A helical minibinder for the AP complex sigma subunit

Our target is the sigma subunit, the small chain of the adaptor protein complexes that sort cargo into vesicles in eukaryotic cells.

Here is the target sequence: MLKFILIISKQGQTRLAQYYDERREPTQKTSLEAELIRKVLLRGNKGCSFLDYQDFKVVYRRYLSLYFLIGIDKEENEVAILEFIHLIVETLDKYFPKVTDLDIMFNLDKVYMILDEMVVNGCIVETSKAKILEPVRLIEQHR

And here is the starting binder, 63 residues forming two helices: EEEEERRREELYRLYDLLYRRVHEIWERFRREREESDGEDRRRAKIEIYRLLSRTSDEARRRL

Folding the sequences together gives this model.
Amino acid sequence: MLKFILIISKQGQTRLAQYYDERREPTQKTSLEAELIRKVLLRGNKGCSFLDYQDFKVVYRRYLSLYFLIGIDKEENEVAILEFIHLIVETLDKYFPKVTDLDIMFNLDKVYMILDEMVVNGCIVETSKAKILEPVRLIEQHR
Amino acid sequence: EEEEERRREELYRLYDLLYRRVHEIWERFRREREESDGEDRRRAKIEIYRLLSRTSDEARRRL
């Protein structure tokens, strides 16, 4: 089960945070983000894409100017989640040709919608890029 | 233009407003979705997507 998805800039700023576990207080979220951002940025391109953290695991990858972090249960398949990060990026690239930090910043609504089509209550429910993007494009058409 | 840094600062302020507004709406949507039934849940999703889109458009136009 997924605990959260974070999109972080290379400067250490959270661009998007989606939590799926229901019991985190706002101050706990802020503290968690700050610590994970620090750990990931210190590693840079060194080290593996996996972190053990408290009672869960974090899988992360860098794509250009962005870091994608996913928190998962200890029982979850880390390699499958690494592939899921790739799918998120491919889906974003399909919607925003060659997705950038600015695309995320100024289209946060669309990014939340895309992630909501992919993950519901911490479960991956859709992996077809076309099916993921269909409702998001329909909303844009009726602007 | 000579004012690129000033424009960048305005963009970050707009982003902070957009992030807070979208996040608050989205968190409310998640809680409401858990209380809804099947067809109502789908309709609620579409309404939330429309609300997010309108709020974001309004914020972007102030740039």

The site centred on the target's helical surface from Leu102 to Glu117, flanked by a strand running from Arg15 to Tyr19 and, near the end of the chain, by Ile139 and Arg143. All the structures and effects you will hear about were computed with a structural model, and however plausible, they remain untested by experiment. Each variant was built on the baseline, meaning the best design so far, and compared with it.

We begin on the binder's second helix with Lys45Arg. The lysine formed a salt bridge with the target's Glu117. Predicted affinity for this variant stayed about the same. Arginine kept the bridge and also rested against Glu117, so either positive side chain seemed to serve. The baseline kept lysine.

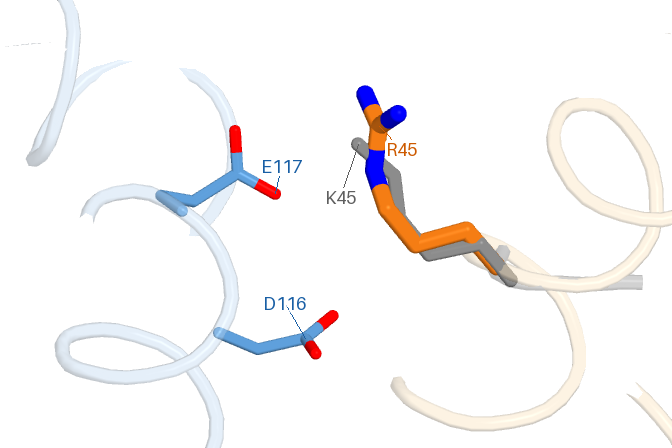
Lys45Arg beside target Asp116 and Glu117, with the old side chain in gray, the new one in orange and target residues in blue. Throughout, dashed lines are the polar contacts of just the one model drawn; the discussion ignores those that don't recur across predictions.

Lys45Ile changed the same partner of Glu117. Introduced into the binder, it compromised the predicted affinity, and the model could no longer place the binder reliably. Isoleucine cannot pair with a carboxylate, so, taken with the arginine result, this suggested that the positive charge mattered. Lysine stayed.

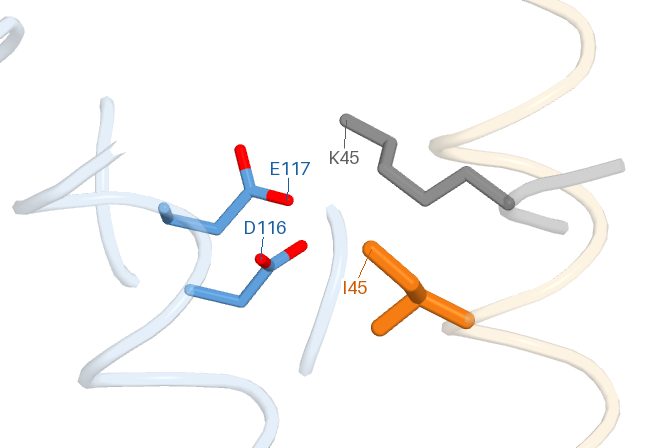
Lys45Ile laid onto the baseline pose, with target Asp116 and Glu117.

On the first helix came Leu11Ile, where the leucine lay against the target's Phe106. Here predicted binding held. Isoleucine made the same contact, although the binder's Trp26 lost a hydrogen bond to target Gln18. Either greasy shape apparently suited the ring, and the baseline was unchanged.

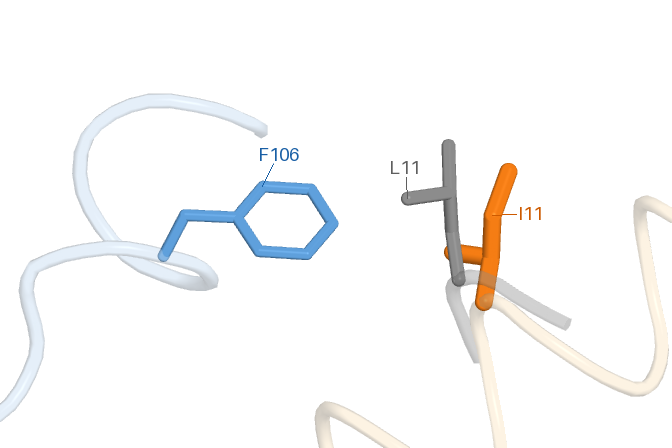
Leu11Ile next to target Phe106.

The next variant combined His23Glu and Ala59Phe. The binder's His23 hydrogen-bonded to target Tyr112, while Ala59 had no consistent partner. Together they greatly stabilized the modelled complex. Glu23 formed a salt bridge with target Lys29, and Phe59 reached target Phe106. Elsewhere, the binder's Leu11 picked up target Met105, and its Tyr15 replaced its Tyr19 against target Leu108. A new charge pair and a new aromatic contact could each have helped, but neither mutation was tested alone. Both entered the baseline.

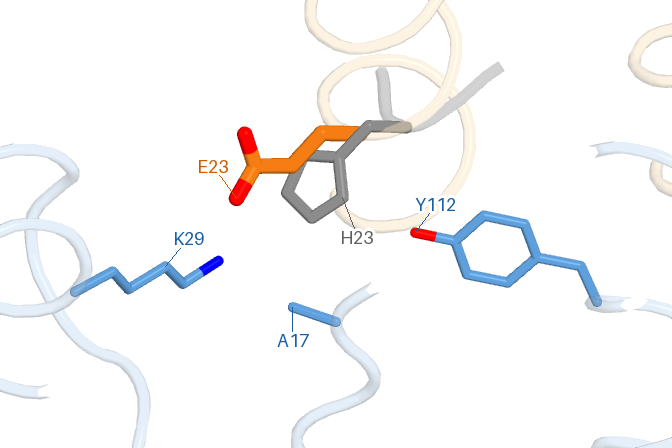
His23Glu with target Ala17, Lys29 and Tyr112.

Phe59Tyr then added a hydroxyl to the ring that met the target's Phe106. Predicted affinity went down. The tyrosine found no lasting contact, and the binder's Arg60 also stopped leaning on Phe106. The polar group probably sat poorly in this hydrophobic corner, and phenylalanine was retained.

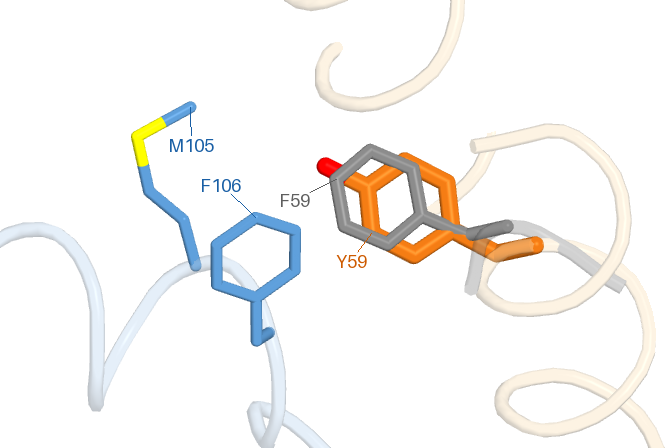
Phe59Tyr near target Met105 and Phe106.

Arg31Glu and Ser56Arg arrived together. The binder's Arg31 lay near a like charge, target Arg23, and its Ser56 sat against target Asp109, hydrogen-bonding to that residue's backbone. Introduced into the binder, the pair severely compromised predicted affinity, leaving no trustworthy binding arrangement. On charge alone, both might have looked attractive. Perhaps arginine was too large for the serine's close quarters, though we cannot separate the two effects. Neither was kept.

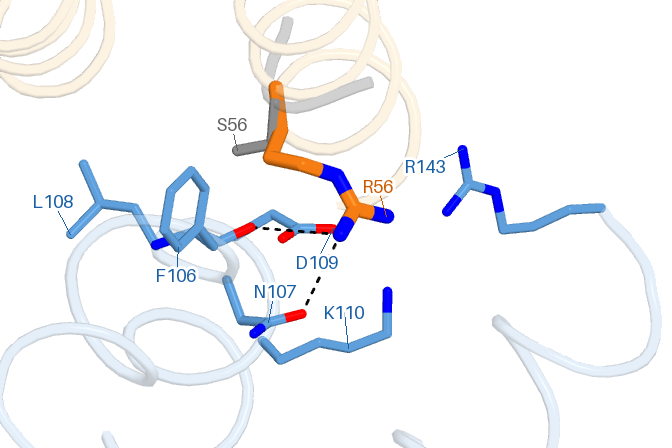
Ser56Arg among target Phe106, Asn107, Leu108, Asp109, Lys110 and Arg143.

Leu52Tyr altered another binder residue resting on the target's Asp109. Predicted binding worsened sharply, and the model was unsure where the binder belonged. A long, rigid ring may not have fitted where leucine did. The baseline stood.

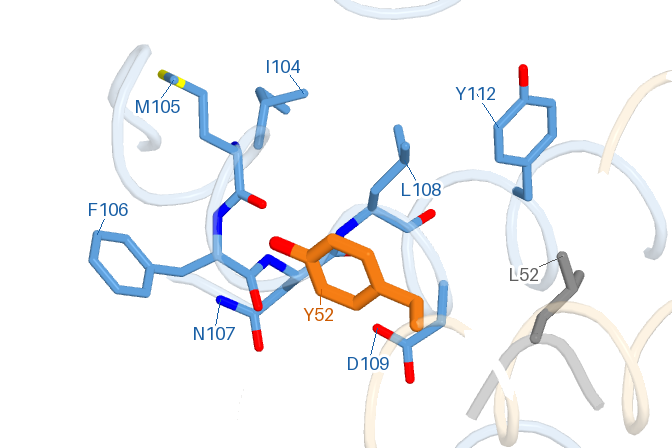
Leu52Tyr laid onto the baseline pose, with target Ile104 through Asp109 and Tyr112.

Back on the first helix was Tyr15Asp. This tyrosine nestled against the target's Arg15, Met105 and Leu108, and hydrogen-bonded to the backbone of that arginine. The mutation strongly destabilized the predicted complex, and no dependable pose emerged. Aspartate removed the ring and put a charge beside hydrophobic side chains, a cost the nearby arginine apparently could not offset. It was discarded.

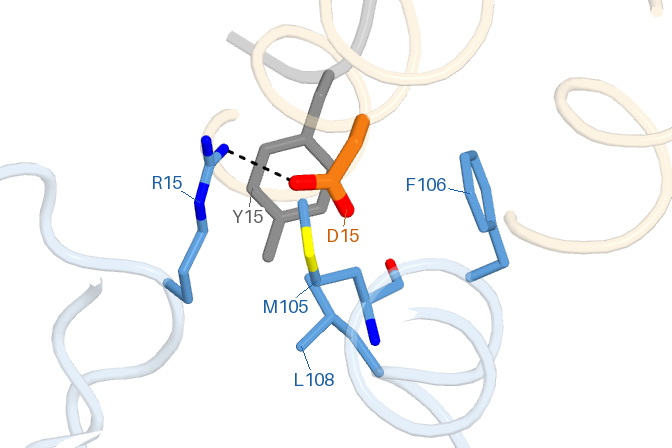
Tyr15Asp with target Arg15, Met105, Phe106 and Leu108.

Tyr49Arg replaced a well-connected residue on the second helix. The tyrosine touched the target's Met113, Asp116, Glu117 and Ile139, with hydrogen bonds to both acids and to the Met113 backbone. Predicted affinity fell steeply, and the binder's placement became uncertain. Despite the neighbouring acids, a flexible cation was probably no substitute for a ring that combined hydrophobic packing with a well-placed hydroxyl. Tyrosine remained.

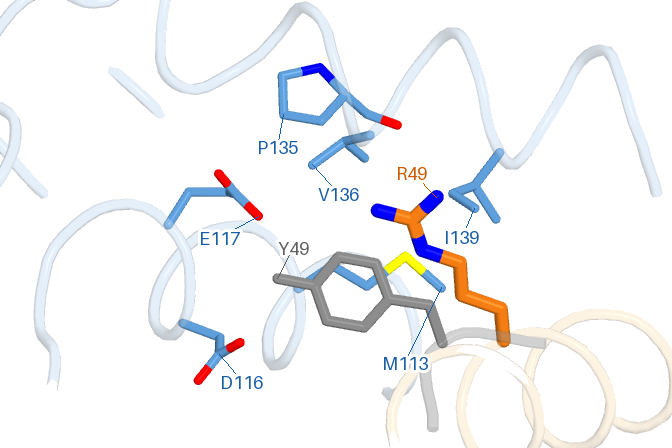
Tyr49Arg laid onto the baseline pose, with target Met113, Asp116, Glu117, Pro135, Val136 and Ile139.

With Tyr15Phe we return to the binder tyrosine that bonded to the target's Arg15 backbone and lay against Arg15, Met105 and Leu108. Introduced into the binder, this mutation greatly improved predicted affinity. Phenylalanine gave up the hydrogen bond but kept the packing, and across the interface the binder's Ser53 gained a hydrogen bond to target Arg143. Alongside the aspartate result, this suggested that the ring was what counted, and that the hydroxyl may have cost more to bury than its bond repaid. Phe15 joined the baseline.

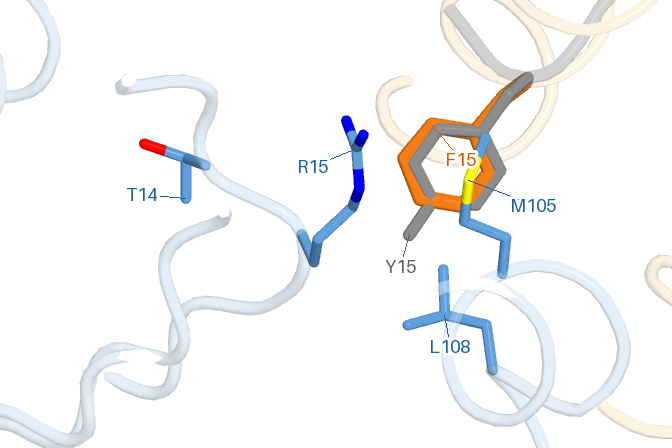
Tyr15Phe with target Thr14, Arg15, Met105 and Leu108.

Arg30Asn was paired with Arg60Lys. The binder's Arg30 hydrogen-bonded to the backbone of target Tyr19 and Asp21. Its Arg60 met the target's Phe106 through packing and a backbone hydrogen bond, and formed a salt bridge with Asp109, close to the positive Lys110 and Arg143. Predicted binding became much worse. Asn30 only grazed target Gln18, while Lys60 kept the backbone bond and added one to Asn107 but lost the bridge and the packing. Arginine's reach and broad, charged tip may have mattered at either position or both. Both arginines stayed.

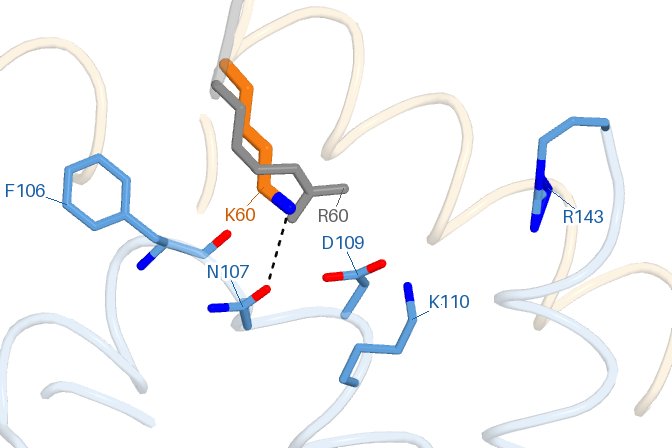
Arg60Lys with target Phe106, Asn107, Asp109, Lys110 and Arg143.

Ser53Ile changed the binder serine that now hydrogen-bonded to target Arg143. It stabilized the modelled complex. Isoleucine let that bond go and settled against the target's Asp109, Met113 and Ile139. Covering this largely hydrophobic patch was probably worth more than an exposed polar contact, and Ile53 was carried forward.

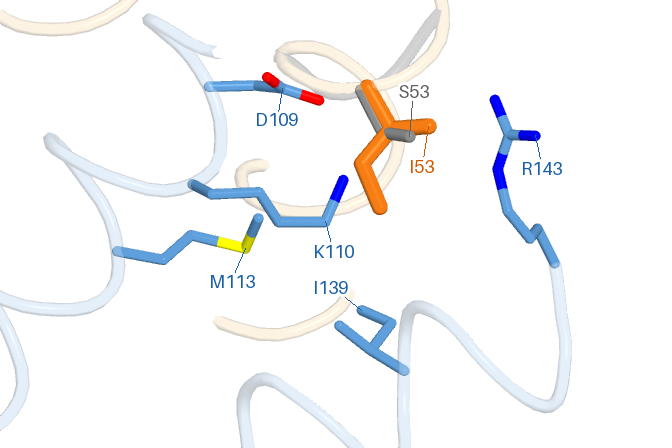
Ser53Ile with target Asp109, Lys110, Met113, Ile139 and Arg143.

Trp26Met replaced a first-helix ring spanning the target's Gln18, Tyr112 and Asp116. Predicted affinity was essentially unchanged. Of those partners, methionine retained only Tyr112, and the binder's Glu27 lost a salt bridge to target Lys29, while its Tyr49 regained contacts with target Met113 and Glu117. The contacts do not clearly explain the tie, though covering Tyr112 may have been enough. The baseline kept tryptophan.

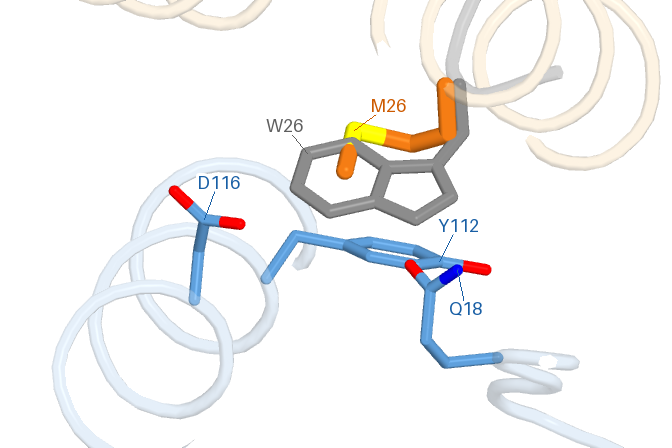
Trp26Met with target Gln18, Tyr112 and Asp116.

Arg50His concerned a second-helix residue that leaned on the target's Ile139. Introduced into the binder, it conserved the predicted affinity. Histidine leaned on Ile139 too, suggesting that this contact did not need a full positive charge. It was not adopted.

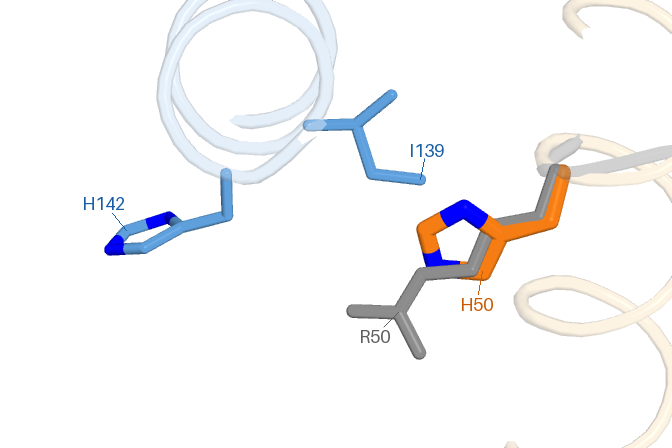
Arg50His beside target Ile139 and His142.

Arg42Leu was then combined with Arg50His. The binder's Arg42 had no regular contact with the target, and its Arg50 still touched Ile139. Predicted binding held again. His50 kept that contact and Leu42 made no steady one, so position 42 seemed to contribute little. The baseline did not move.

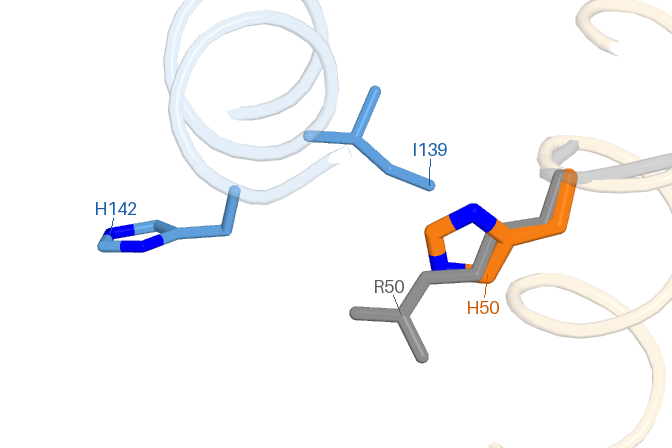
Arg50His, in the variant also carrying Arg42Leu, with target Ile139 and His142.

Leu52Asn revisited the binder leucine lying on the target's Asp109. It markedly destabilized the predicted complex, with no convincing placement of the binder. Since a larger aromatic residue and a small polar one had both fared badly, the position probably needed leucine's moderate, nonpolar bulk, even beside an acid. Leucine was kept.

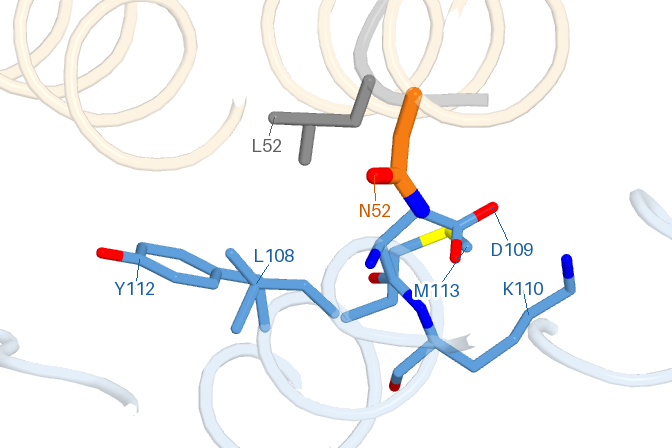
Leu52Asn laid onto the baseline pose, with target Leu108, Asp109, Lys110, Tyr112 and Met113.

The best design overall therefore carried Tyr15Phe, His23Glu, Ser53Ile and Ala59Phe. It was predicted to bind far better than the starting design, and the model was confident of its interface.

Here is its sequence: EEEEERRREELYRLFDLLYRRVEEIWERFRREREESDGEDRRRAKIEIYRLLIRTSDEFRRRL

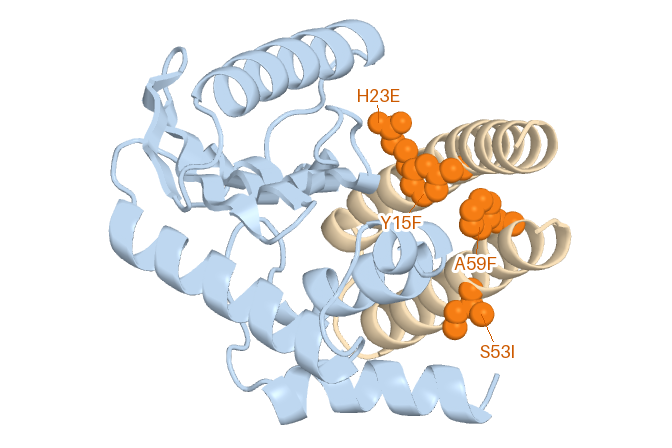
The whole final complex, with the target in pale blue, the binder in pale orange and the side chains that differ from the start as orange spheres.

So what does this target want from a binder? The predictions favored hydrophobic side chains over its Met105, Phe106 and Leu108, with phenylalanine rather than tyrosine at binder positions 15 and 59, and leucine or isoleucine at 11. Along the target's Asp109, Met113 and Ile139, they favored leucine at binder position 52, isoleucine at 53 and tyrosine at 49, whose hydroxyl could reach target Asp116 and Glu117.

Around that core, they favored a positive residue at binder position 45, facing target Glu117. On evidence from paired mutations only, they also supported glutamate at 23 facing target Lys29, arginines at 30 and 60, and a small residue at 56. Binder positions 26, 42 and 50 tolerated the replacements tried. They argued against putting a charge in place of the rings at 15 or 49, removing the charge at 45, or making 52 bulkier or polar. In these models, a nearby opposite charge on the target did not justify giving up a well-packed side chain.